User: The target is a DUF3168 domain-containing protein: MDMFKITTEVRALLLDNPNIVSLIEDKIFPVIAPESTEGDFITYQRDGYKQVYTKYGVADQIPYVNVVAVSDDYNRNQELAVLIYDTLSGDFRNPDIHIQLEDSTEDFIDGKFIQILQFSIQQK
The starting design is a 91-residue minibinder: MKKVLEALKEYLKKLAKEDPERKEVYEEAIKLLEEIFKQGLKSDEQYYIPLDFSEKVGIDVGLNPTKKGIYVALQVFDGEKIIGQLKEYVN

Here is the predicted structure of the unmutated complex.
Amino acid sequence: MDMFKITTEVRALLLDNPNIVSLIEDKIFPVIAPESTEGDFITYQRDGYKQVYTKYGVADQIPYVNVVAVSDDYNRNQELAVLIYDTLSGDFRNPDIHIQLEDSTEDFIDGKFIQILQFSIQQK
Amino acid sequence: MKKVLEALKEYLKKLAKEDPERKEVYEEAIKLLEEIFKQGLKSDEQYYIPLDFSEKVGIDVGLNPTKKGIYVALQVFDGEKIIGQLKEYVN
């Protein structure tokens, strides 16, 4: 599965949710958000490769993507994180993929509340 | 977009000197970015360019247009560790 297409699909799914767009418009940035960014935003980035190993060698390669909600308000940050989870979790068609939340971490850095959601993405 | 490519190349050349054990990675990344930029990237569009070199070594490039220029983000990672990073506006 091509990581470039996977991350493009993740961004597209988020933009298709009007509740996300109403909170942050199109402020969904790859890798690192521009320093000048105002208000709440989302970043997304692959979490490297994780290979599934068996006693017979490498069985599968599962891409992981971190989707990060950033806000200066705790309640808005939680609302945004819930929307990300609801938007991305599940089975999708064209492409046929399954996206599952694997981990979630909360932090507070430089006056910002941060929710880091790690998703696995499997092509069916 | 020439200036964005040159900023990326300049940083990768710096990494090749500072981290010679991965010199071939940085040199190949330069070649790949040159090829990608030849295809015509638009200065008003956002791009995510993930580059892979081995099971654990990769480079992520993010390009975000802003009023202050294109915000260029580049990260080199080895597994879960970020071992190099560039963040700057390029006009």
How does it sit on the target?

Expert: All structures and outcomes here are computed predictions, not laboratory measurements. The binder lays its strands against the target. Binder Tyr48, Leu51 and Ile59 hydrogen-bond with target Arg46, while binder Asp52 and Asp60 form salt bridges to it. Binder Asn64, Tyr71, Ala73 and Tyr89 line the target's stretch from Phe29 to Ser36, which is mostly loop.

User: Call the best design so far the parent. In which direction does the binder change p.Asp60Pro shift affinity?

Expert: Sharply downward, by prediction, so the parent stays. Asp60, in strand 2, hydrogen-bonds to target Gln45 and pairs with target Arg46. The variant has no reliable bound position. Proline removes both the charge and a backbone NH, so it may disturb the strand as well as those contacts.

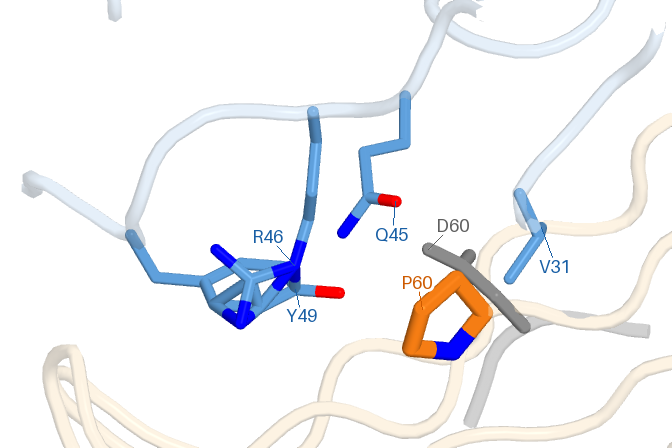
The site of p.Asp60Pro, with the old side chain gray, the new one orange, and target Val31, Gln45, Arg46 and Tyr49 blue. Here and below, any dashes link polar atoms that lie close in one sampled model; only those that persist from model to model count as bonds in the text.

User: Do p.Pro50Thr, p.Val61Met and p.Asn64Phe make this a weaker binder?

Expert: Yes, it is predicted to be far weaker, and none is kept. In the parent, Pro50 rests on target Phe4 and Arg46, Val61 grazes target Val31, and Asn64 meets target Phe29 and Pro34. The variant cannot be placed with confidence. Extra bulk on strand 2 may crowd the interface, but no single change can be blamed.

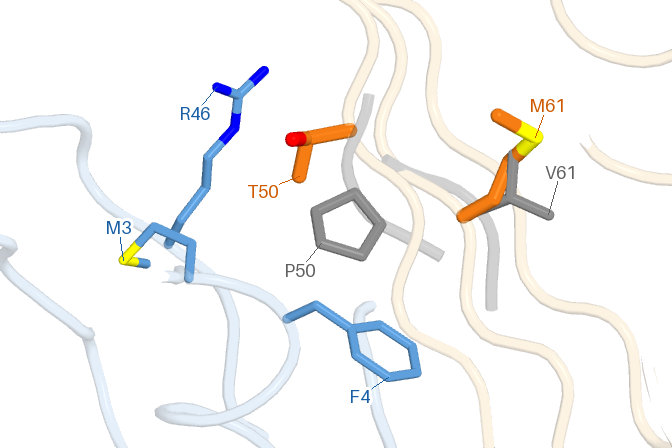
Changes p.Pro50Thr and p.Val61Met with target Met3, Phe4 and Arg46.

User: How would p.Ser54Ile, p.Ile59Val and p.Tyr71Ile change the interaction?

Expert: They are expected to weaken it greatly, so the parent stands. Binder Ser54 only brushes target Tyr49, and binder Ile59 bonds through its backbone, which valine could also do. Losing the Tyr71 ring from target Ala33, Pro34 and Glu35 is thus a plausible cause, though the variant's placement is too uncertain to tell.

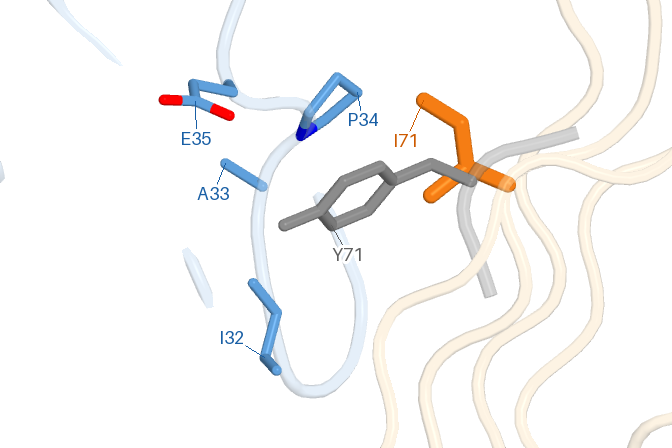
Change p.Tyr71Ile beside target Ile32 through Glu35.

User: Do p.Gln46Ile and p.Ala73Val render the binder less effective?

Expert: No, it is predicted to bind more effectively, and both enter the parent. In a binder loop, Ile46 gives up glutamine's hydrogen bonds to target Arg11 and Ile28 but stays against Pro30. On strand 3, Val73 meets target Val31 and Ile32, as alanine does. Binder Asn64 gains contact with target Pro30, while binder Gln85 leaves Ile32. More nonpolar surface probably suits this hydrophobic patch, though the two contributions are not separated.

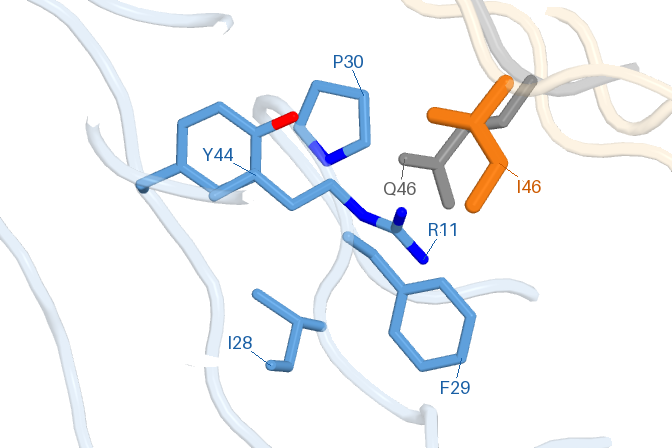
Change p.Gln46Ile with target Arg11, Ile28 and Pro30.

User: Is the interaction likely to be reinforced by p.Pro50Arg, p.Asp60Lys and p.Asn64Leu?

Expert: No, it is predicted to be severely undermined, and all are dropped. No dependable binding arrangement emerges. Binder positions 50 and 60 both adjoin target Arg46, so positive charges there probably replace a salt bridge with repulsion. Leu64 may contribute too.

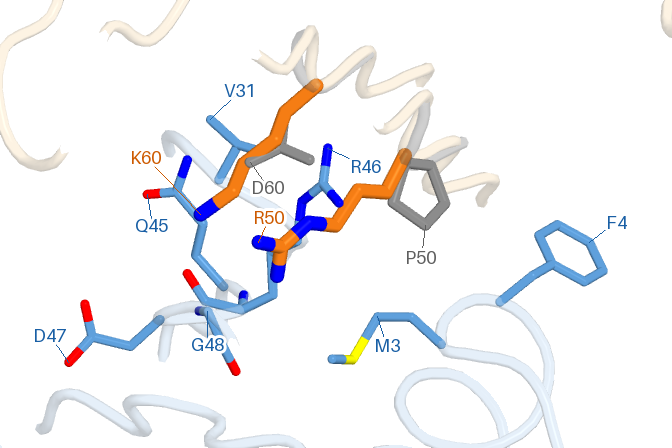
Changes p.Pro50Arg and p.Asp60Lys, laid onto the parent's pose, near target Phe4, Gln45 and Arg46.

User: Predict the direction in which p.Gly58Asp shifts affinity.

Expert: Downward; modelled affinity drops, and glycine stays. Gly58, in strand 2, hardly reaches target Arg46, whereas aspartate lies against it without forming a salt bridge. Binder Phe77 also gains contact with target Gln45. These added contacts do not explain the loss.

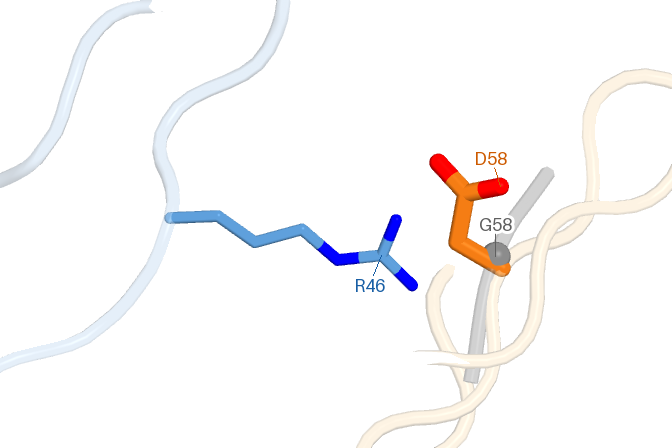
Change p.Gly58Asp beside target Arg46.

User: Do p.Leu51Tyr, p.Tyr71His and p.Lys87Phe make it a weaker binder?

Expert: Yes, weaker in the prediction, so the parent is retained. Tyr51 keeps the backbone bond to target Arg46, and Phe87 still meets target Ile32. His71, however, touches only Pro34 of the target loop, binder Asn64 loses Pro34, and binder Tyr89 loses its bonds to the backbone of target Glu35 and Ser36. A looser hold on that loop may be the cost.

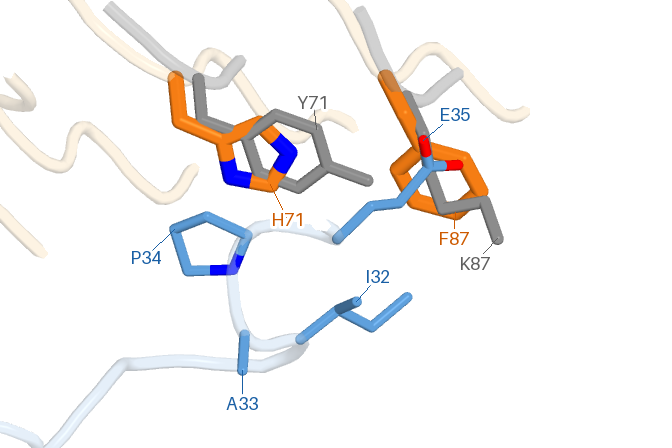
Changes p.Tyr71His and p.Lys87Phe with target Ile32 through Glu35.

User: How would p.Tyr48Val change the interaction?

Expert: It is predicted to weaken it drastically, so tyrosine remains. From strand 1, Tyr48 nestles among target Thr7, Pro30, Val31, Tyr44 and Gln45 and hydrogen-bonds to the Arg46 backbone. The variant finds no convincing position, presumably because valine has neither the reach nor the hydroxyl.

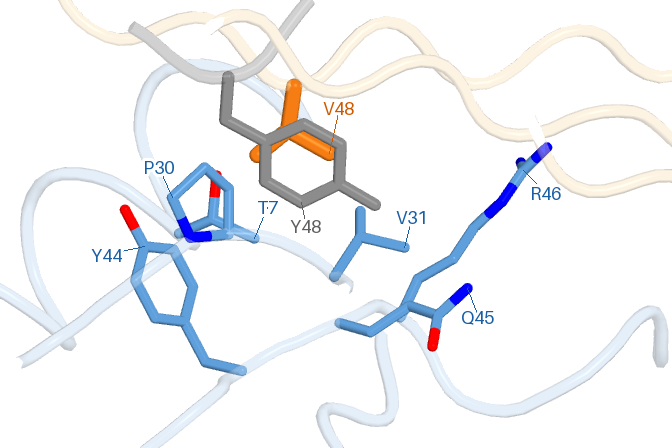
Change p.Tyr48Val among target Thr7, Pro30, Val31, Tyr44 and Arg46.

User: Does p.Pro50Glu render the binder less effective?

Expert: No, computed binding improves, and Glu50 joins the parent. Proline leans on target Met3, Phe4 and Arg46. Glutamate instead lies against target Lys5 and Arg46, hydrogen-bonds to Thr7 and forms a salt bridge with Arg46. These polar partnerships seem to outweigh the lost contacts, including that of binder Asn64 with target Pro30.

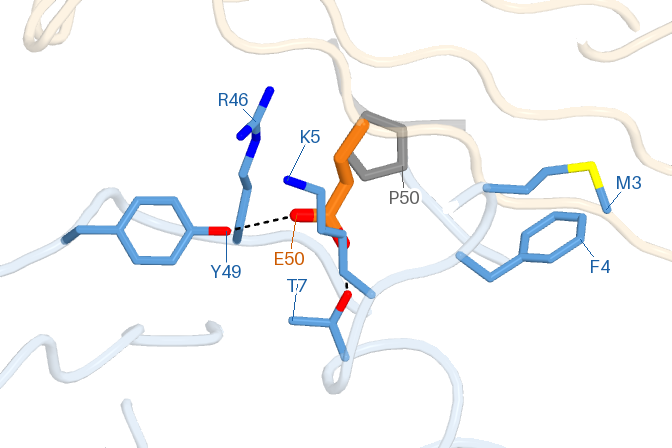
Change p.Pro50Glu with target Phe4, Lys5, Thr7 and Arg46.

User: Is p.Tyr48Ser likely to reinforce the interaction?

Expert: No, the modelled interaction is badly undermined, and the change is discarded. Ser48 retains target Pro30 but loses Val31, Tyr44, Gln45 and the bond to the Arg46 backbone. Binder Asn64 regains Pro30 without making up the difference. Taken with valine, this suggests that neither a small nonpolar group nor a hydroxyl alone replaces tyrosine.

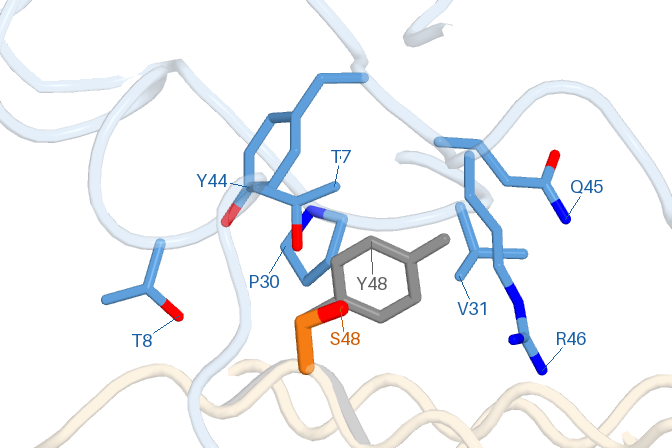
Change p.Tyr48Ser among target Pro30, Val31, Tyr44, Gln45 and Arg46.

User: Which way does p.Tyr71Trp shift affinity?

Expert: Neither way; predicted affinity is about the same, and the parent keeps tyrosine. Tryptophan still covers target Ala33, Pro34 and Glu35 and adds hydrogen bonds to the backbone of Ile32 and Ala33, while binder Lys87 loses Ile32. Either large aromatic ring appears to serve.

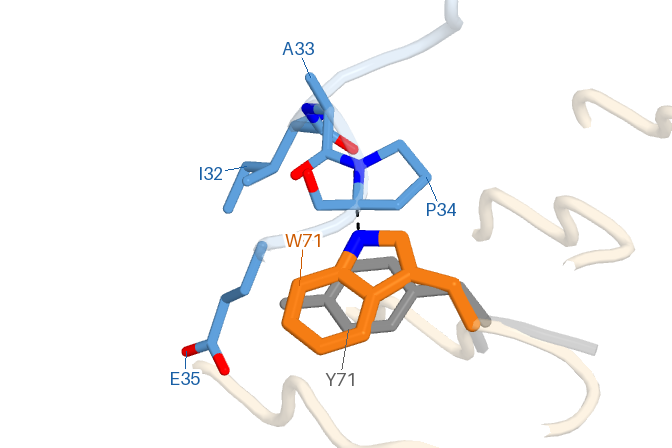
Change p.Tyr71Trp against target Ile32 through Glu35.

User: Do p.Leu32Val, p.Ile59Arg and p.Tyr71Val make a weaker binder?

Expert: Yes, much weaker by prediction, and none carries forward. Binder Leu32, in helix 2, scarcely meets target Met1. Arg59 puts a positive charge on a residue that bonds to target Arg46, and Val71 removes the ring covering the target loop. Either could matter, but there is no trustworthy bound structure to inspect.

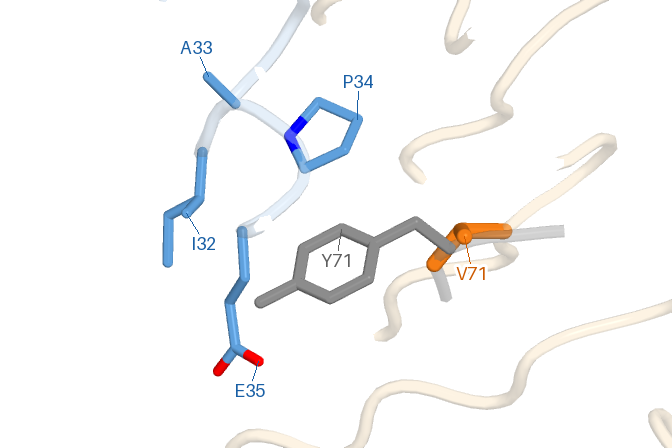
Change p.Tyr71Val, laid onto the parent's pose, beside target Ile32 through Glu35.

User: How would p.Leu32Glu, p.Glu50Gln and p.Gly62Ala change the interaction?

Expert: They are predicted to strengthen it, and this becomes the parent. Binder Glu32 makes no lasting target contact. Gln50 gives up the salt bridge and target Lys5, but keeps the Thr7 hydrogen bond and rests on Met3, Phe4 and Arg46. On strand 2, Ala62 settles against target Pro30 and Val31, which glycine only skims. Closer packing may explain the gain, though this trial isolates none of the changes.

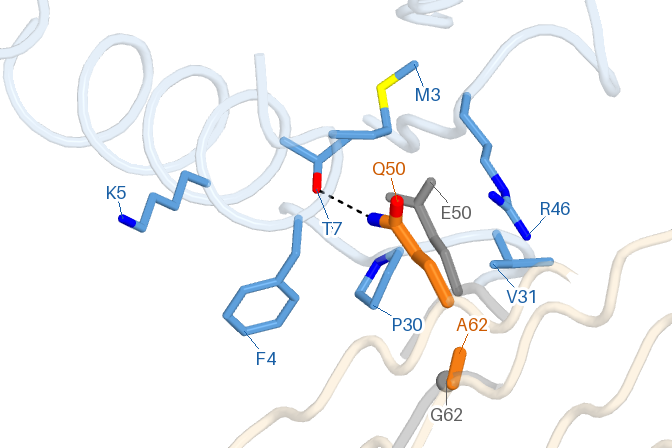
Changes p.Glu50Gln and p.Gly62Ala with target Phe4, Thr7, Pro30, Val31 and Arg46.

User: Do p.Phe77Leu, p.Glu80Asn and p.Lys87Glu render the binder less effective?

Expert: No, it is expected to be about equally effective, and the parent stays. Binder positions 77 and 80 lie largely clear of the target, with Leu77 just grazing target Gln45. Glu87 touches target Ile32 as lysine does, suggesting that this contact depends little on charge.

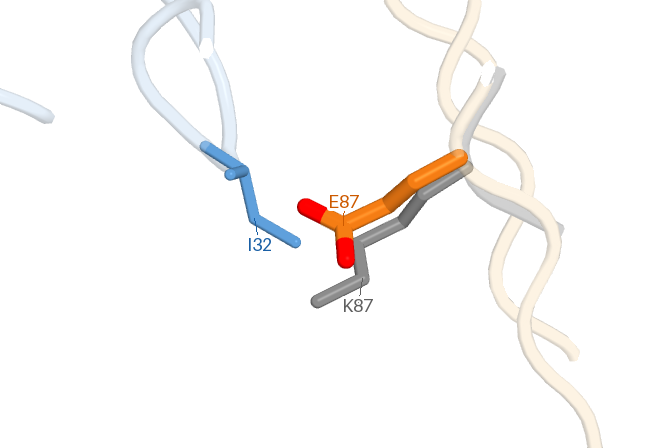
Change p.Lys87Glu beside target Ile32.

User: Is the interaction likely to be reinforced by p.Gln50Tyr?

Expert: No, it is predicted to be greatly undermined, so glutamine stays. Tyr50 touches target Met3 and Arg46 but loses Phe4 and the Thr7 bond. Binder Leu51 and Ile59 also lose their backbone bonds to Arg46, and binder Asp60 its bond to target Gln45. The bulky ring may pry the neighboring strands from the target.

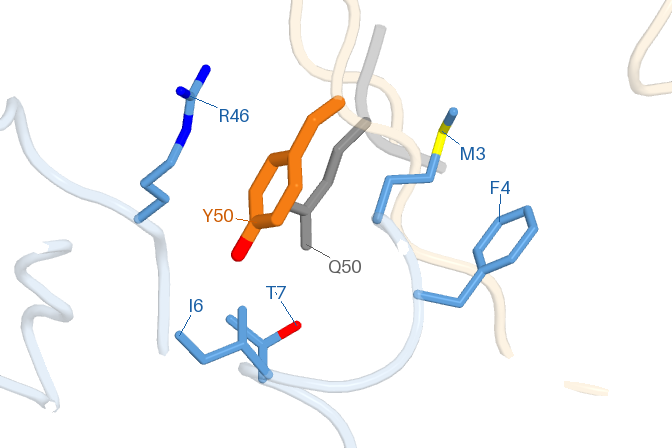
Change p.Gln50Tyr with target Met3, Phe4, Thr7 and Arg46.

User: In which direction does p.Asn64Val shift affinity?

Expert: Steeply downward in the prediction, so asparagine is kept. Asn64 sits against target Phe29 and Pro34, and the variant has no credible placement. Valine's branching may fit poorly, but the contacts alone do not explain so large a loss.

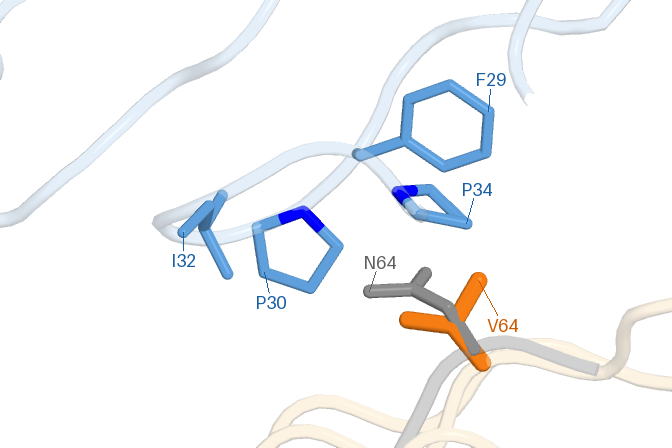
Change p.Asn64Val near target Phe29, Pro30, Ile32 and Pro34.

User: Do p.Gln50Ala, p.Lys56Glu and p.Gln75Glu make this a weaker binder?

Expert: Yes, predicted binding is weaker, and the parent holds. Ala50 keeps target Met3 and Arg46 but loses Phe4 and the Thr7 hydrogen bond. Binder Glu56 newly brushes target Tyr49, and Glu75 preserves glutamine's contacts with target Val31 and Gln45. The losses at position 50 are a plausible cause, though the charge changes could also count.

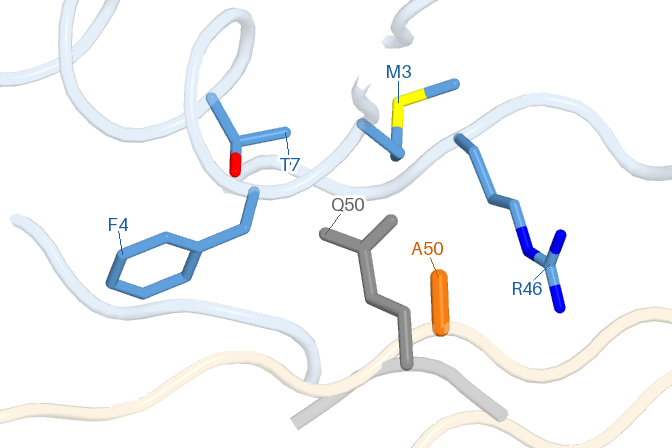
Change p.Gln50Ala with target Met3, Phe4, Thr7 and Arg46.

User: Which design is best overall?

Expert: The one carrying p.Leu32Glu, p.Gln46Ile, p.Pro50Gln, p.Gly62Ala and p.Ala73Val. It is predicted to bind far better than the start, with a confidently modelled interface.
Its sequence is: MKKVLEALKEYLKKLAKEDPERKEVYEEAIKELEEIFKQGLKSDEIYYIQLDFSEKVGIDVALNPTKKGIYVVLQVFDGEKIIGQLKEYVN

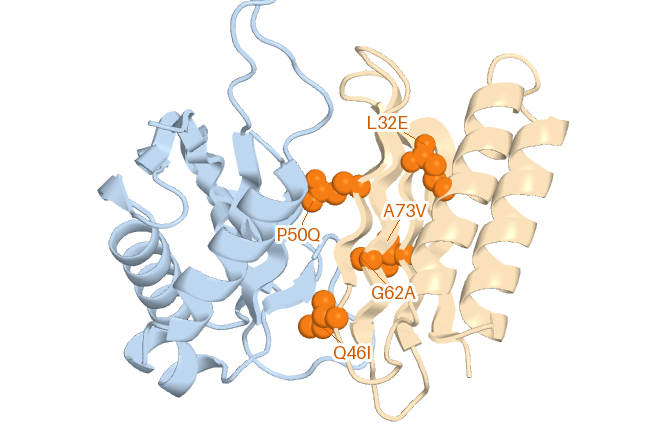
The whole final complex, with the target pale blue, the binder pale orange, and side chains that differ from the start as orange spheres.

User: What does this target want from a binder?

Expert: The predictions favor a network around target Arg46: backbone hydrogen bonds from binder positions 51 and 59, aspartates at 52 and 60, and a tyrosine at 48 that also reaches target Pro30 and Val31. At binder position 50, they favor a medium-sized polar side chain, glutamine or glutamate, able to bond to target Thr7.

Along the target's Phe29 to Ser36 stretch, they favor asparagine at binder position 64, a large aromatic at 71, and hydrogen bonds from Tyr89. Nonpolar Ile46, Ala62 and Val73 appear to suit the target's hydrophobic patch, though each is supported only in combination with other changes.

The predictions argue against shrinking binder Tyr48, or placing tyrosine at 50, aspartate at 58, proline at 60 or valine at 64. Less certainly, because the evidence comes from combined changes, they also disfavor smaller residues at 71 and positive charges near target Arg46.